Nanobody edits against an AraC-type arabinose-binding/dimerisation domain

The starting design is a 116-residue nanobody (VHH) that sits across strands and loops of a bacterial protein containing an AraC-type arabinose-binding/dimerisation domain. All structures and outcomes here come from computation, not measurement.

Target sequence: MIKAYKLYTDATGNSKVVKGYVPDRQHLPAHQLEFKETPSPAAYDWHPAPCLQYVLTLSGQLEFTTSAAQVFLLKPGDVLLAADLTGAGHKWRLLDDTPWRRAYIRLHSLEDAGFIEDQEQDPL

Starting design: QVQLQESGGGLVQAGGSLRLSCAASGNISSIRYMGWYRQAPGKEREFVAGIAGSLIAYADSVKGRFTISRDNAKNTVYLQMNSLKPEDTAVYYCAAMKSFEPPLYWGQGTQVTVSS

Folding the sequences together gives this model.
Amino acid sequence: MIKAYKLYTDATGNSKVVKGYVPDRQHLPAHQLEFKETPSPAAYDWHPAPCLQYVLTLSGQLEFTTSAAQVFLLKPGDVLLAADLTGAGHKWRLLDDTPWRRAYIRLHSLEDAGFIEDQEQDPL
Amino acid sequence: QVQLQESGGGLVQAGGSLRLSCAASGNISSIRYMGWYRQAPGKEREFVAGIAGSLIAYADSVKGRFTISRDNAKNTVYLQMNSLKPEDTAVYYCAAMKSFEPPLYWGQGTQVTVSS
């Protein structure tokens, strides 16, 4: 099981985050891949996810804030499923001097993601 | 590069209605998200309504009074604003986003003023 976060939009138009997992050795259908680098310093103000995608962080440490006031960190090796496709969204800032290097993997549908929500939501 | 042009702003009395339009042009084939935001004097820009395909979200403060819709053939997003209140007074901005964490593209804004 690989630890992951999921961003989603709740019924009030706010982004929220939950912890979960992606199963080991599971084949997941996907259709597009982009590698991206953003140098430090960097931040991006409130926005929804631009598409349904996994975000795999390869370098950099980021602070994410949801419009529901949740805060979590993405560190190298962290996996994020971005599914807050509309609504008030989230923002992020790069916390260290290392560029944020990541892979974006676009999915066709949420069922393709293989994300399993953790039954016990530990503190973020 | 995406260009967004808002229209339909103006002065209206409380309880009235306005319809805002935002036309997108340029390199628009990959736009999935379009939305409306507003900024009142001295306040931060805030989310109002957003549409991505069949998915729609509203800020709580406008839910039930405002309706977002999109005409894909015209590459235009609309905001129907009913039961307007003085608190809705703001500059309204259209925004759009392409895939893979691109910048938000912003329109120039249109002023909405609701008098009591």

Numbering is sequential along each chain and follows no antibody scheme. In CDR3, M97 rests against target H47, P48 and P50, and F100 against target Q32, E34, Y104 and R106. Binder E101 hydrogen-bonds to target K36 and W92, while P102 and L104 make backbone hydrogen bonds to target Y44. Y33 in CDR1 spans target P48 and T86. CDR2 and framework F47 meet the target's L85–A88 loop, and framework D60 and K63 reach target T12 and A11, respectively. Each round edits the parent, the best design so far, and is compared with it.

1. G50Q and L55V in CDR2, with P102Q in CDR3, rank far lower. In the parent, G50 hydrogen-bonds to target T86, L55 lies against target L85, and P102 engages target Y44 and P50. The variant cannot be placed reliably. Crowding at the glycine site or loss of proline's rigidity could be responsible, but the edits are not separated.

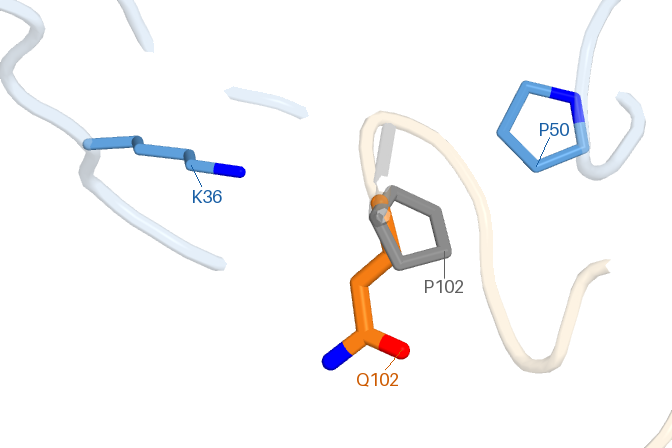
P102Q is overlaid on the parent's pose near target K36 and P50, with the old side chain gray, the new one orange and target residues blue. Each close-up shows one of several predicted models, with close polar atoms joined by dashes; some don't hold up in repeat predictions, and the text doesn't count them.

2. The CDR3 edits M97Q, S99L and F100Y are computed to be strongly unfavorable. M97 and F100 supply packing in the parent, whereas S99 only grazes target P50, C51 and R106. No dependable pose emerges. One possible cause is that glutamine's polar amide suits target P48 and P50 less well than methionine does.

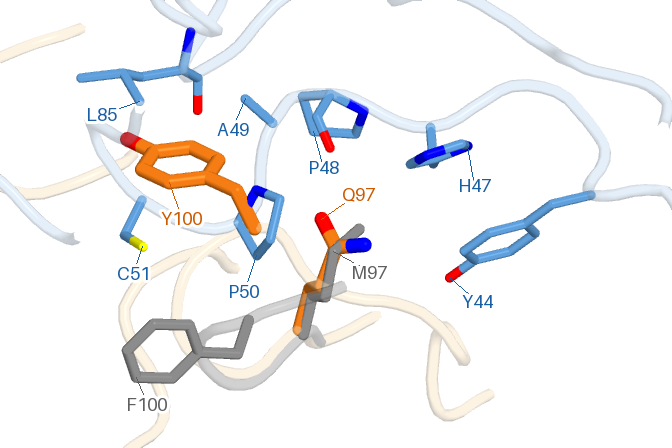
F100Y and M97Q are overlaid on the parent's pose near target H47, P48, P50 and C51.

3. With I51L in CDR2 and L104Q in CDR3, predicted affinity decreases sharply. Parent I51 only brushes target T86, while L104 lies against target H47 and bonds through its backbone to target Y44. The variant's placement is uncertain. Glutamine could keep a backbone bond, so lost nonpolar packing or a shifted CDR2 seems more likely.

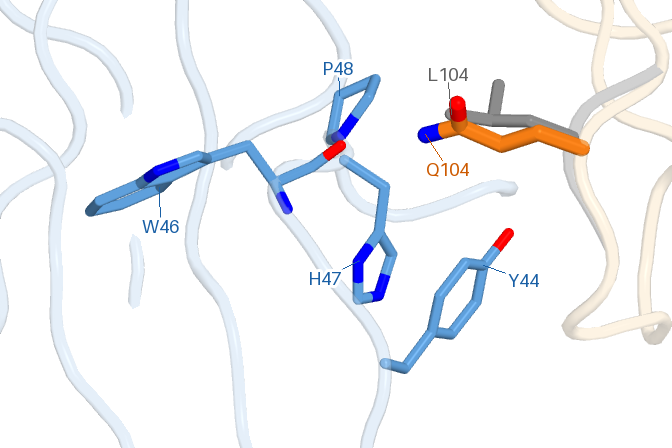
L104Q is overlaid on the parent's pose beside target Y44, W46, H47 and P48.

4. R32Y, A57D and M97W, one edit in each CDR, are strongly disfavored by the calculation. In the parent, R32 skims target P50, A57 meets target T86, and M97 covers target H47, P48 and P50. The new rings and charge may fit these sites poorly, though there is no trustworthy pose to show how.

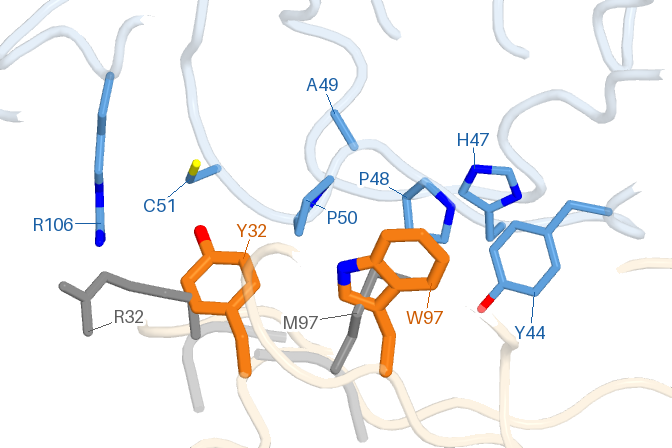
M97W and R32Y are shown with target H47, P48, A49 and P50.

5. F100Y alone, in CDR3, ranks higher and is carried forward. The ring keeps its contacts with target Q32 and R106 and exchanges target E34 and Y104 for C51, while binder M97 loses its packing against target H47. Tyrosine retains a flat aromatic face, and its hydroxyl may suit these partly polar surroundings, although no new hydrogen bond is seen from it.

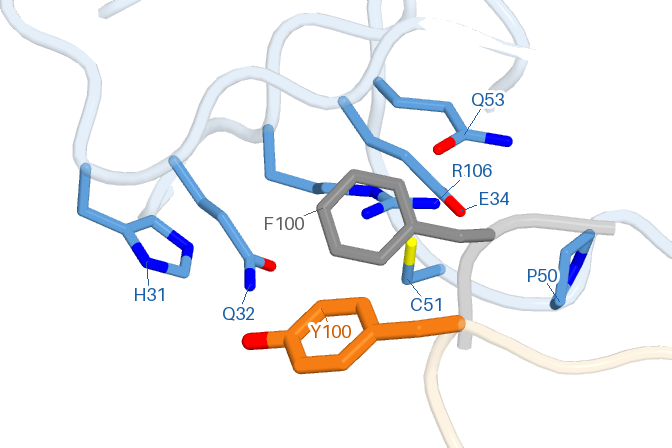
F100Y is shown among target Q32, E34, C51 and R106.

6. A variant with R32H, G50S and Y100K is predicted to bind far worse. In this parent, R32 hydrogen-bonds to the target backbone at A49, P50 and L85, and G50 bonds to target T86. The variant finds no convincing position. Lysine removes the ring and brings positive charge near target R106, a plausible penalty, but either other edit could contribute.

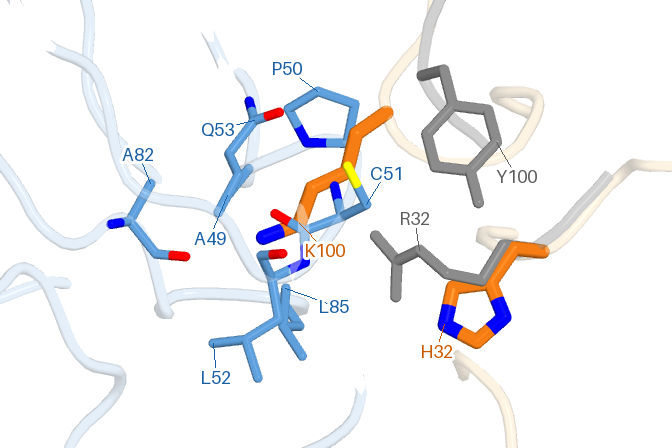
Y100K and R32H are overlaid on the parent's pose near target A49, P50, C51 and L85.

7. Y33D in CDR1, with A57R and A59P in CDR2, ranks far lower. Parent Y33 and A57 both lie against target T86, and A59 has only slight contact with target T12. The new contacts cannot be assigned. Removing the tyrosine ring and introducing charged groups around target T86 may disrupt the close packing there.

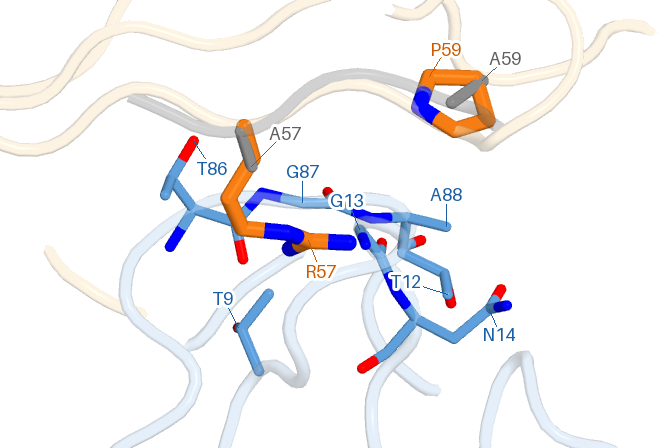
A57R and A59P are overlaid on the parent's pose near target T12, G13, T86 and G87.

8. The calculation strongly disfavors R32N, M97Q and P103R together. They replace the arginine bonded to the target backbone, the methionine on target P48 and P50, and the CDR3 proline against target Y44. No reliable pose results. M97Q is shared with round 2, which makes it a suspect without isolating it.

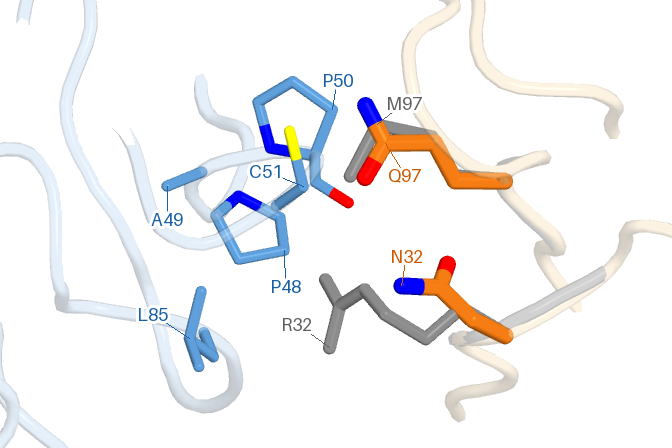
M97Q and R32N are overlaid on the parent's pose near target P48, P50 and L85.

9. Predicted affinity decreases steeply with R32H and L104F. Histidine is probably too short to reproduce arginine's bonds to the target backbone, and phenylalanine may be too bulky for leucine's place against target H47. With the variant's position unresolved, neither explanation can be confirmed.

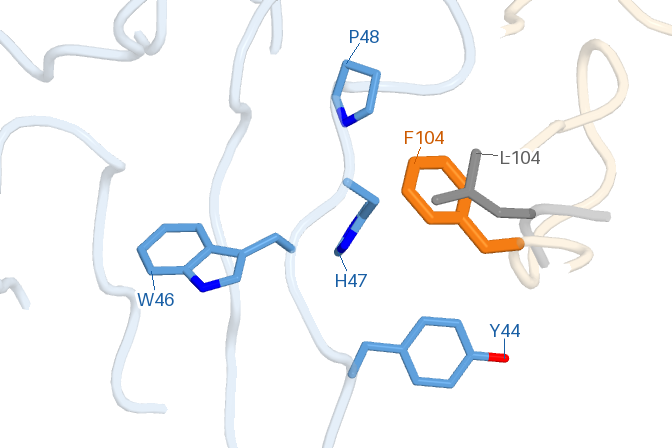
L104F is shown beside target Y44, W46, H47 and P48.

10. R32H with the reversion Y100F ranks lower. H32 loses arginine's hydrogen bonds and only grazes target P50, while F100 keeps the contacts with target Q32, C51 and R106. Both edits may carry a cost. Because a pose survives here with H32, the larger losses in rounds 6 and 9 probably involve their other edits.

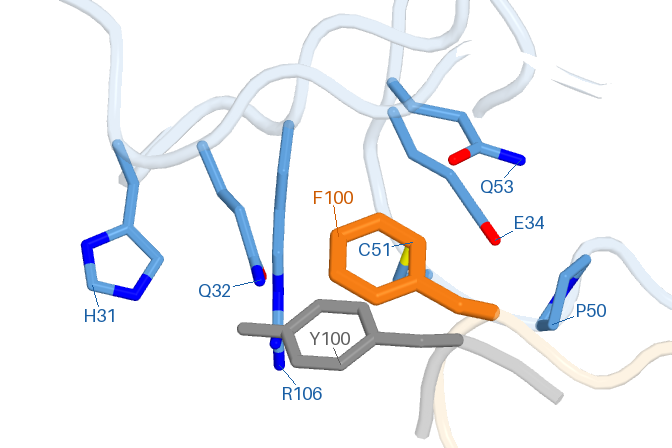
Y100F is shown among target Q32, E34, C51 and R106.

11. The single CDR2 edit A57F is computed to be strongly unfavorable. Alanine's methyl group fits against target T86, whereas the phenylalanine variant has no credible placement. Space here appears limited, which is consistent with the losses that accompany aspartate and arginine in rounds 4 and 7.

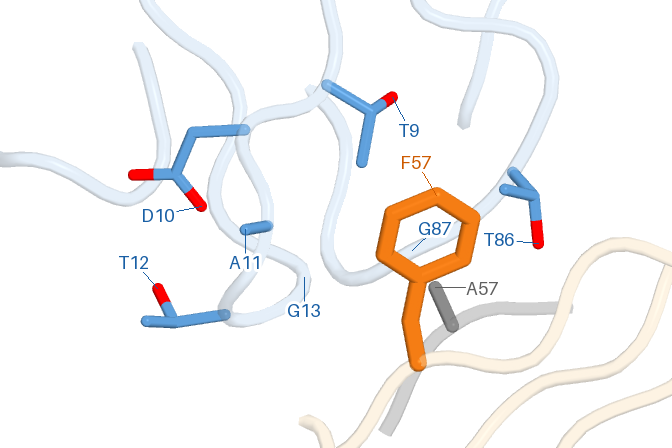
A57F is shown near target T9, T12, T86 and G87.

12. With S99L and P103N in CDR3, the design is predicted to bind better and becomes the parent. S99 brushes target P50, and L99 brushes both P50 and C51. N103 has less contact with target Y44 than proline does, and binder R32 no longer packs against target L85. These contacts do not explain the gain, and neither edit can be credited alone.

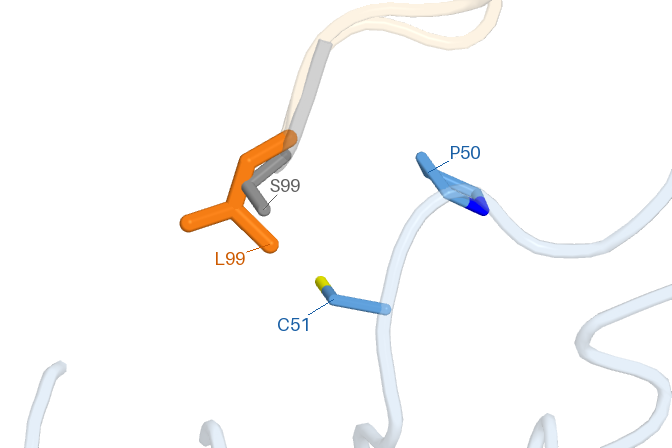
S99L is shown beside target P50 and C51.

13. Y33P in CDR1 and K98H in CDR3 rank far lower. Parent Y33 bridges target P48 and T86, while K98 scarcely reaches target P50. The variant cannot be positioned with confidence. Proline removes the aromatic bridge and constrains the backbone, making it the likelier cause, though it is not tested alone.

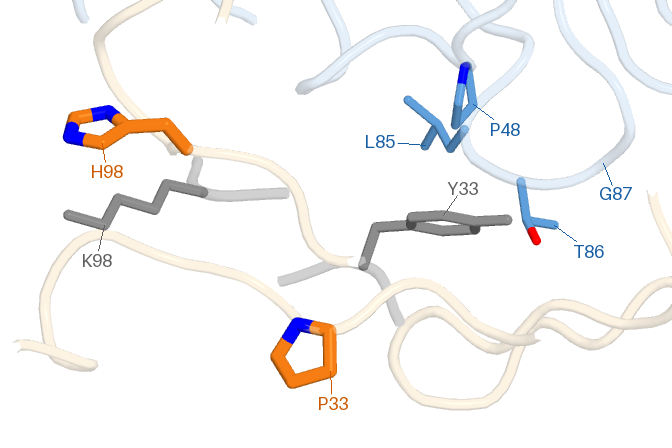
Y33P and K98H are overlaid on the parent's pose near target P48, L85 and T86.

14. L99E, Y100F and N103P are strongly disfavored by the calculation. Yet E99 forms a salt bridge with target R106, F100 keeps tyrosine's partners, and P103 restores packing against target Y44. The contacts do not account for the loss. The cost of stripping water from glutamate may contribute, as may the two reversions.

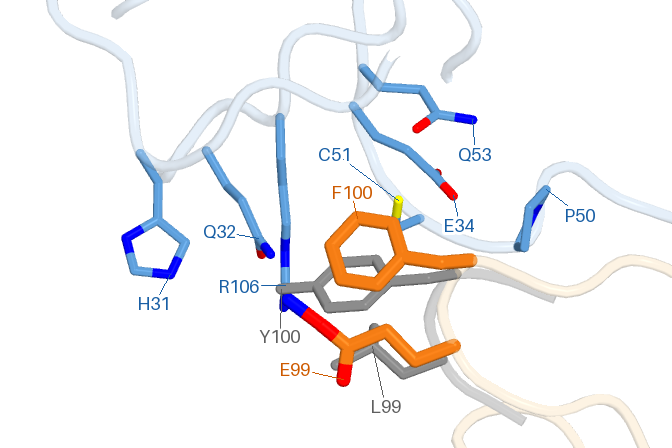
Y100F and L99E are shown with target Q32, P50, C51 and R106.

15. S30R in CDR1 and A52T in CDR2 leave the ranking essentially unchanged, so the parent stays. Position 30 has no lasting target contact as either residue. A52 only skims target L85, whereas T52 packs against it and hydrogen-bonds to its backbone. Binder P102 also gains contact with target H47, but these additions bring no clear net benefit.

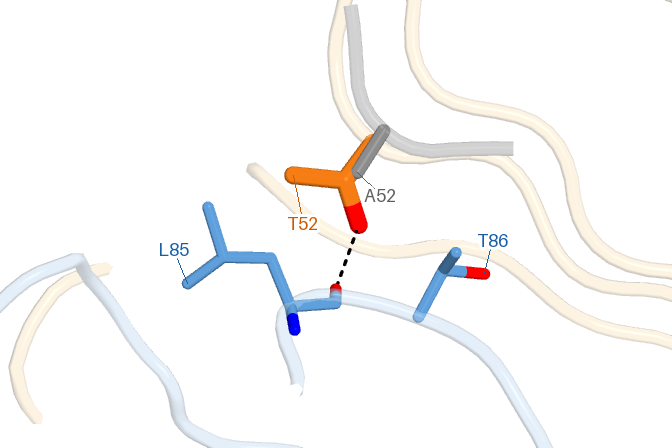
A52T is shown beside target L85 and T86.

16. S30R, R32N and A52T together are favored by the calculation, and all are carried forward. T52 again engages target L85, and R30 still has no stable contact. R32, which in this parent only brushes target P50 and L85, gives way to an asparagine that brushes P50. Only R32N distinguishes this variant from round 15, so it appears to tip the balance in this background, for reasons the contacts do not reveal.

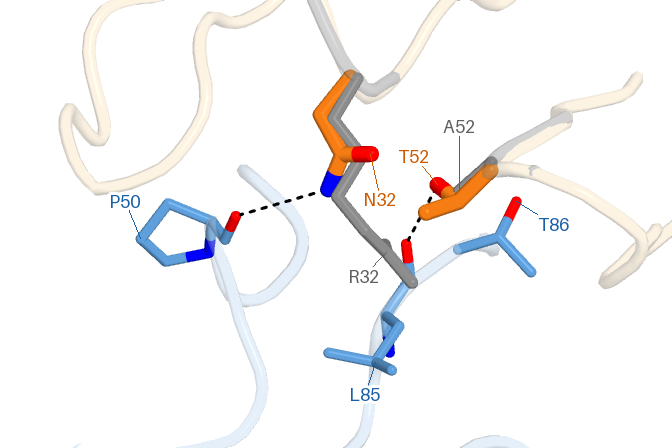
R32N and A52T are shown with target P50, L85 and T86.

17. With T52K, L99K and N103P, predicted affinity decreases greatly. K52 keeps the interactions with target L85 and adds a bond to the backbone of target A49, and P103 packs against target Y44. K99, however, loses the packing that leucine now makes against target C51. That loss, or added positive charge near target R106, may outweigh the new contacts. N103P, shared with round 14, may also contribute.

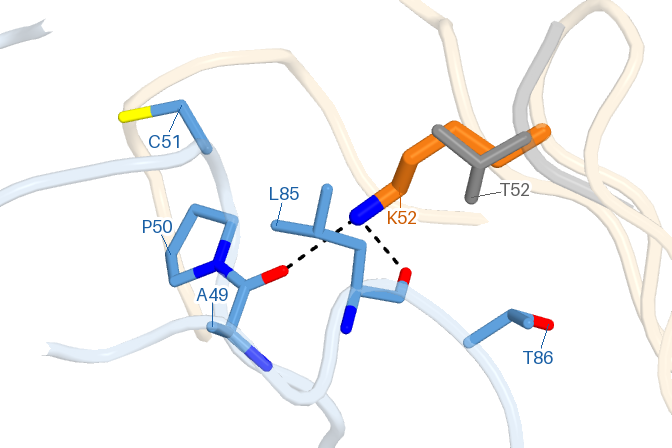
T52K is shown with target A49, P50, L85 and T86.

18. I51F alone, in CDR2, is predicted to bind far worse. The parent's backbone hydrogen bond from I51 to target T86 gives way to a glancing contact. Binder A57 also loses its packing against target T86, and Y100 its packing against target Q32. The larger ring probably displaces CDR2 and shifts the wider interface.

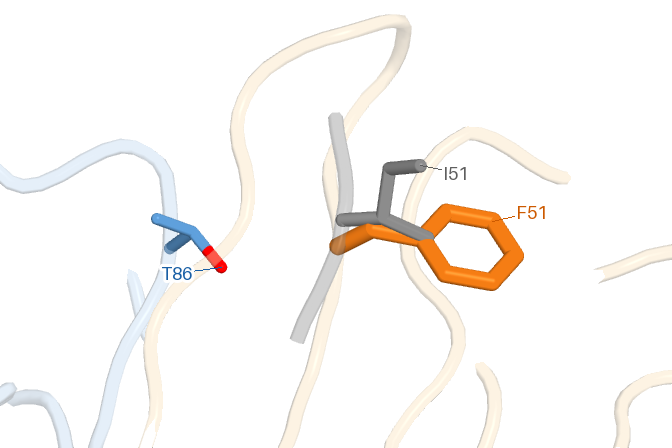
I51F is shown beside target T86.

19. M97Q alone, in CDR3, ranks far lower. Methionine lies against target P48 and P50, and the glutamine variant has no reliable pose. The side chains are similar in size, so polarity against the nonpolar proline rings is the likely problem. This edit could also account for much of the loss in rounds 2 and 8.

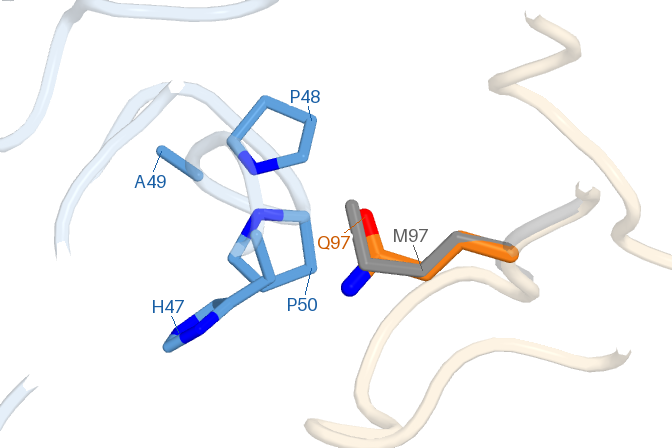
M97Q is overlaid on the parent's pose near target H47, P48, A49 and P50.

The best design is that of round 16, carrying S30R, R32N, A52T, S99L, F100Y and P103N. It ranks far higher than the starting design, and its interface is predicted with confidence.

Final design: QVQLQESGGGLVQAGGSLRLSCAASGNISRINYMGWYRQAPGKEREFVAGITGSLIAYADSVKGRFTISRDNAKNTVYLQMNSLKPEDTAVYYCAAMKLYEPNLYWGQGTQVTVSS

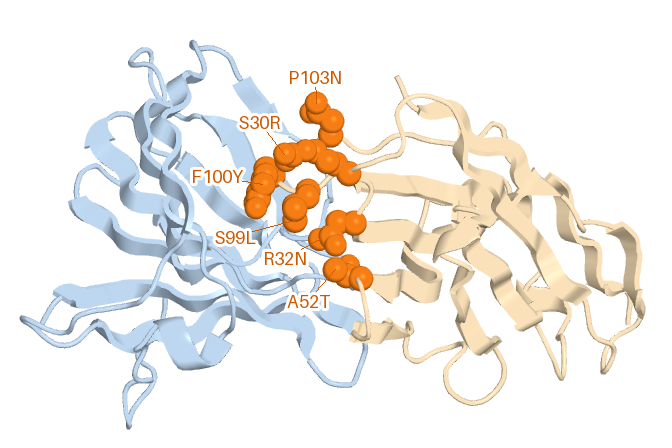
The final complex is shown with the target pale blue, the binder pale orange and the side chains that differ from the start as orange spheres.

The predictions favor a binder that covers the target's P48–C51 and L85–A88 loops with closely fitting, mostly uncharged side chains. On the first loop, they favor a flexible nonpolar residue, methionine, at binder position 97, and tyrosine over phenylalanine at 100, where the ring meets target Q32, C51 and R106. Leucine at 99 and asparagine at 103 are supported as a pair. Aromatic Y33 links the two loops, while P102 and L104 hold target Y44 and H47, respectively, although these binder positions are edited only in combinations.

On the second loop, the predictions favor keeping G50 and I51, whose backbones bond to target T86, and a small side chain at 57. Binder T52 and L55 cover target L85, with the threonine-containing design gaining only once position 32 is asparagine. Framework F47, D60 and K63 complete the interface but are untested. The clearest things to avoid are a polar amide at 97 and bulky rings at 51 or 57. Variants with a charge at 99 or 100 are also disfavored, and an extra hydrogen bond or salt bridge does not by itself ensure higher predicted affinity.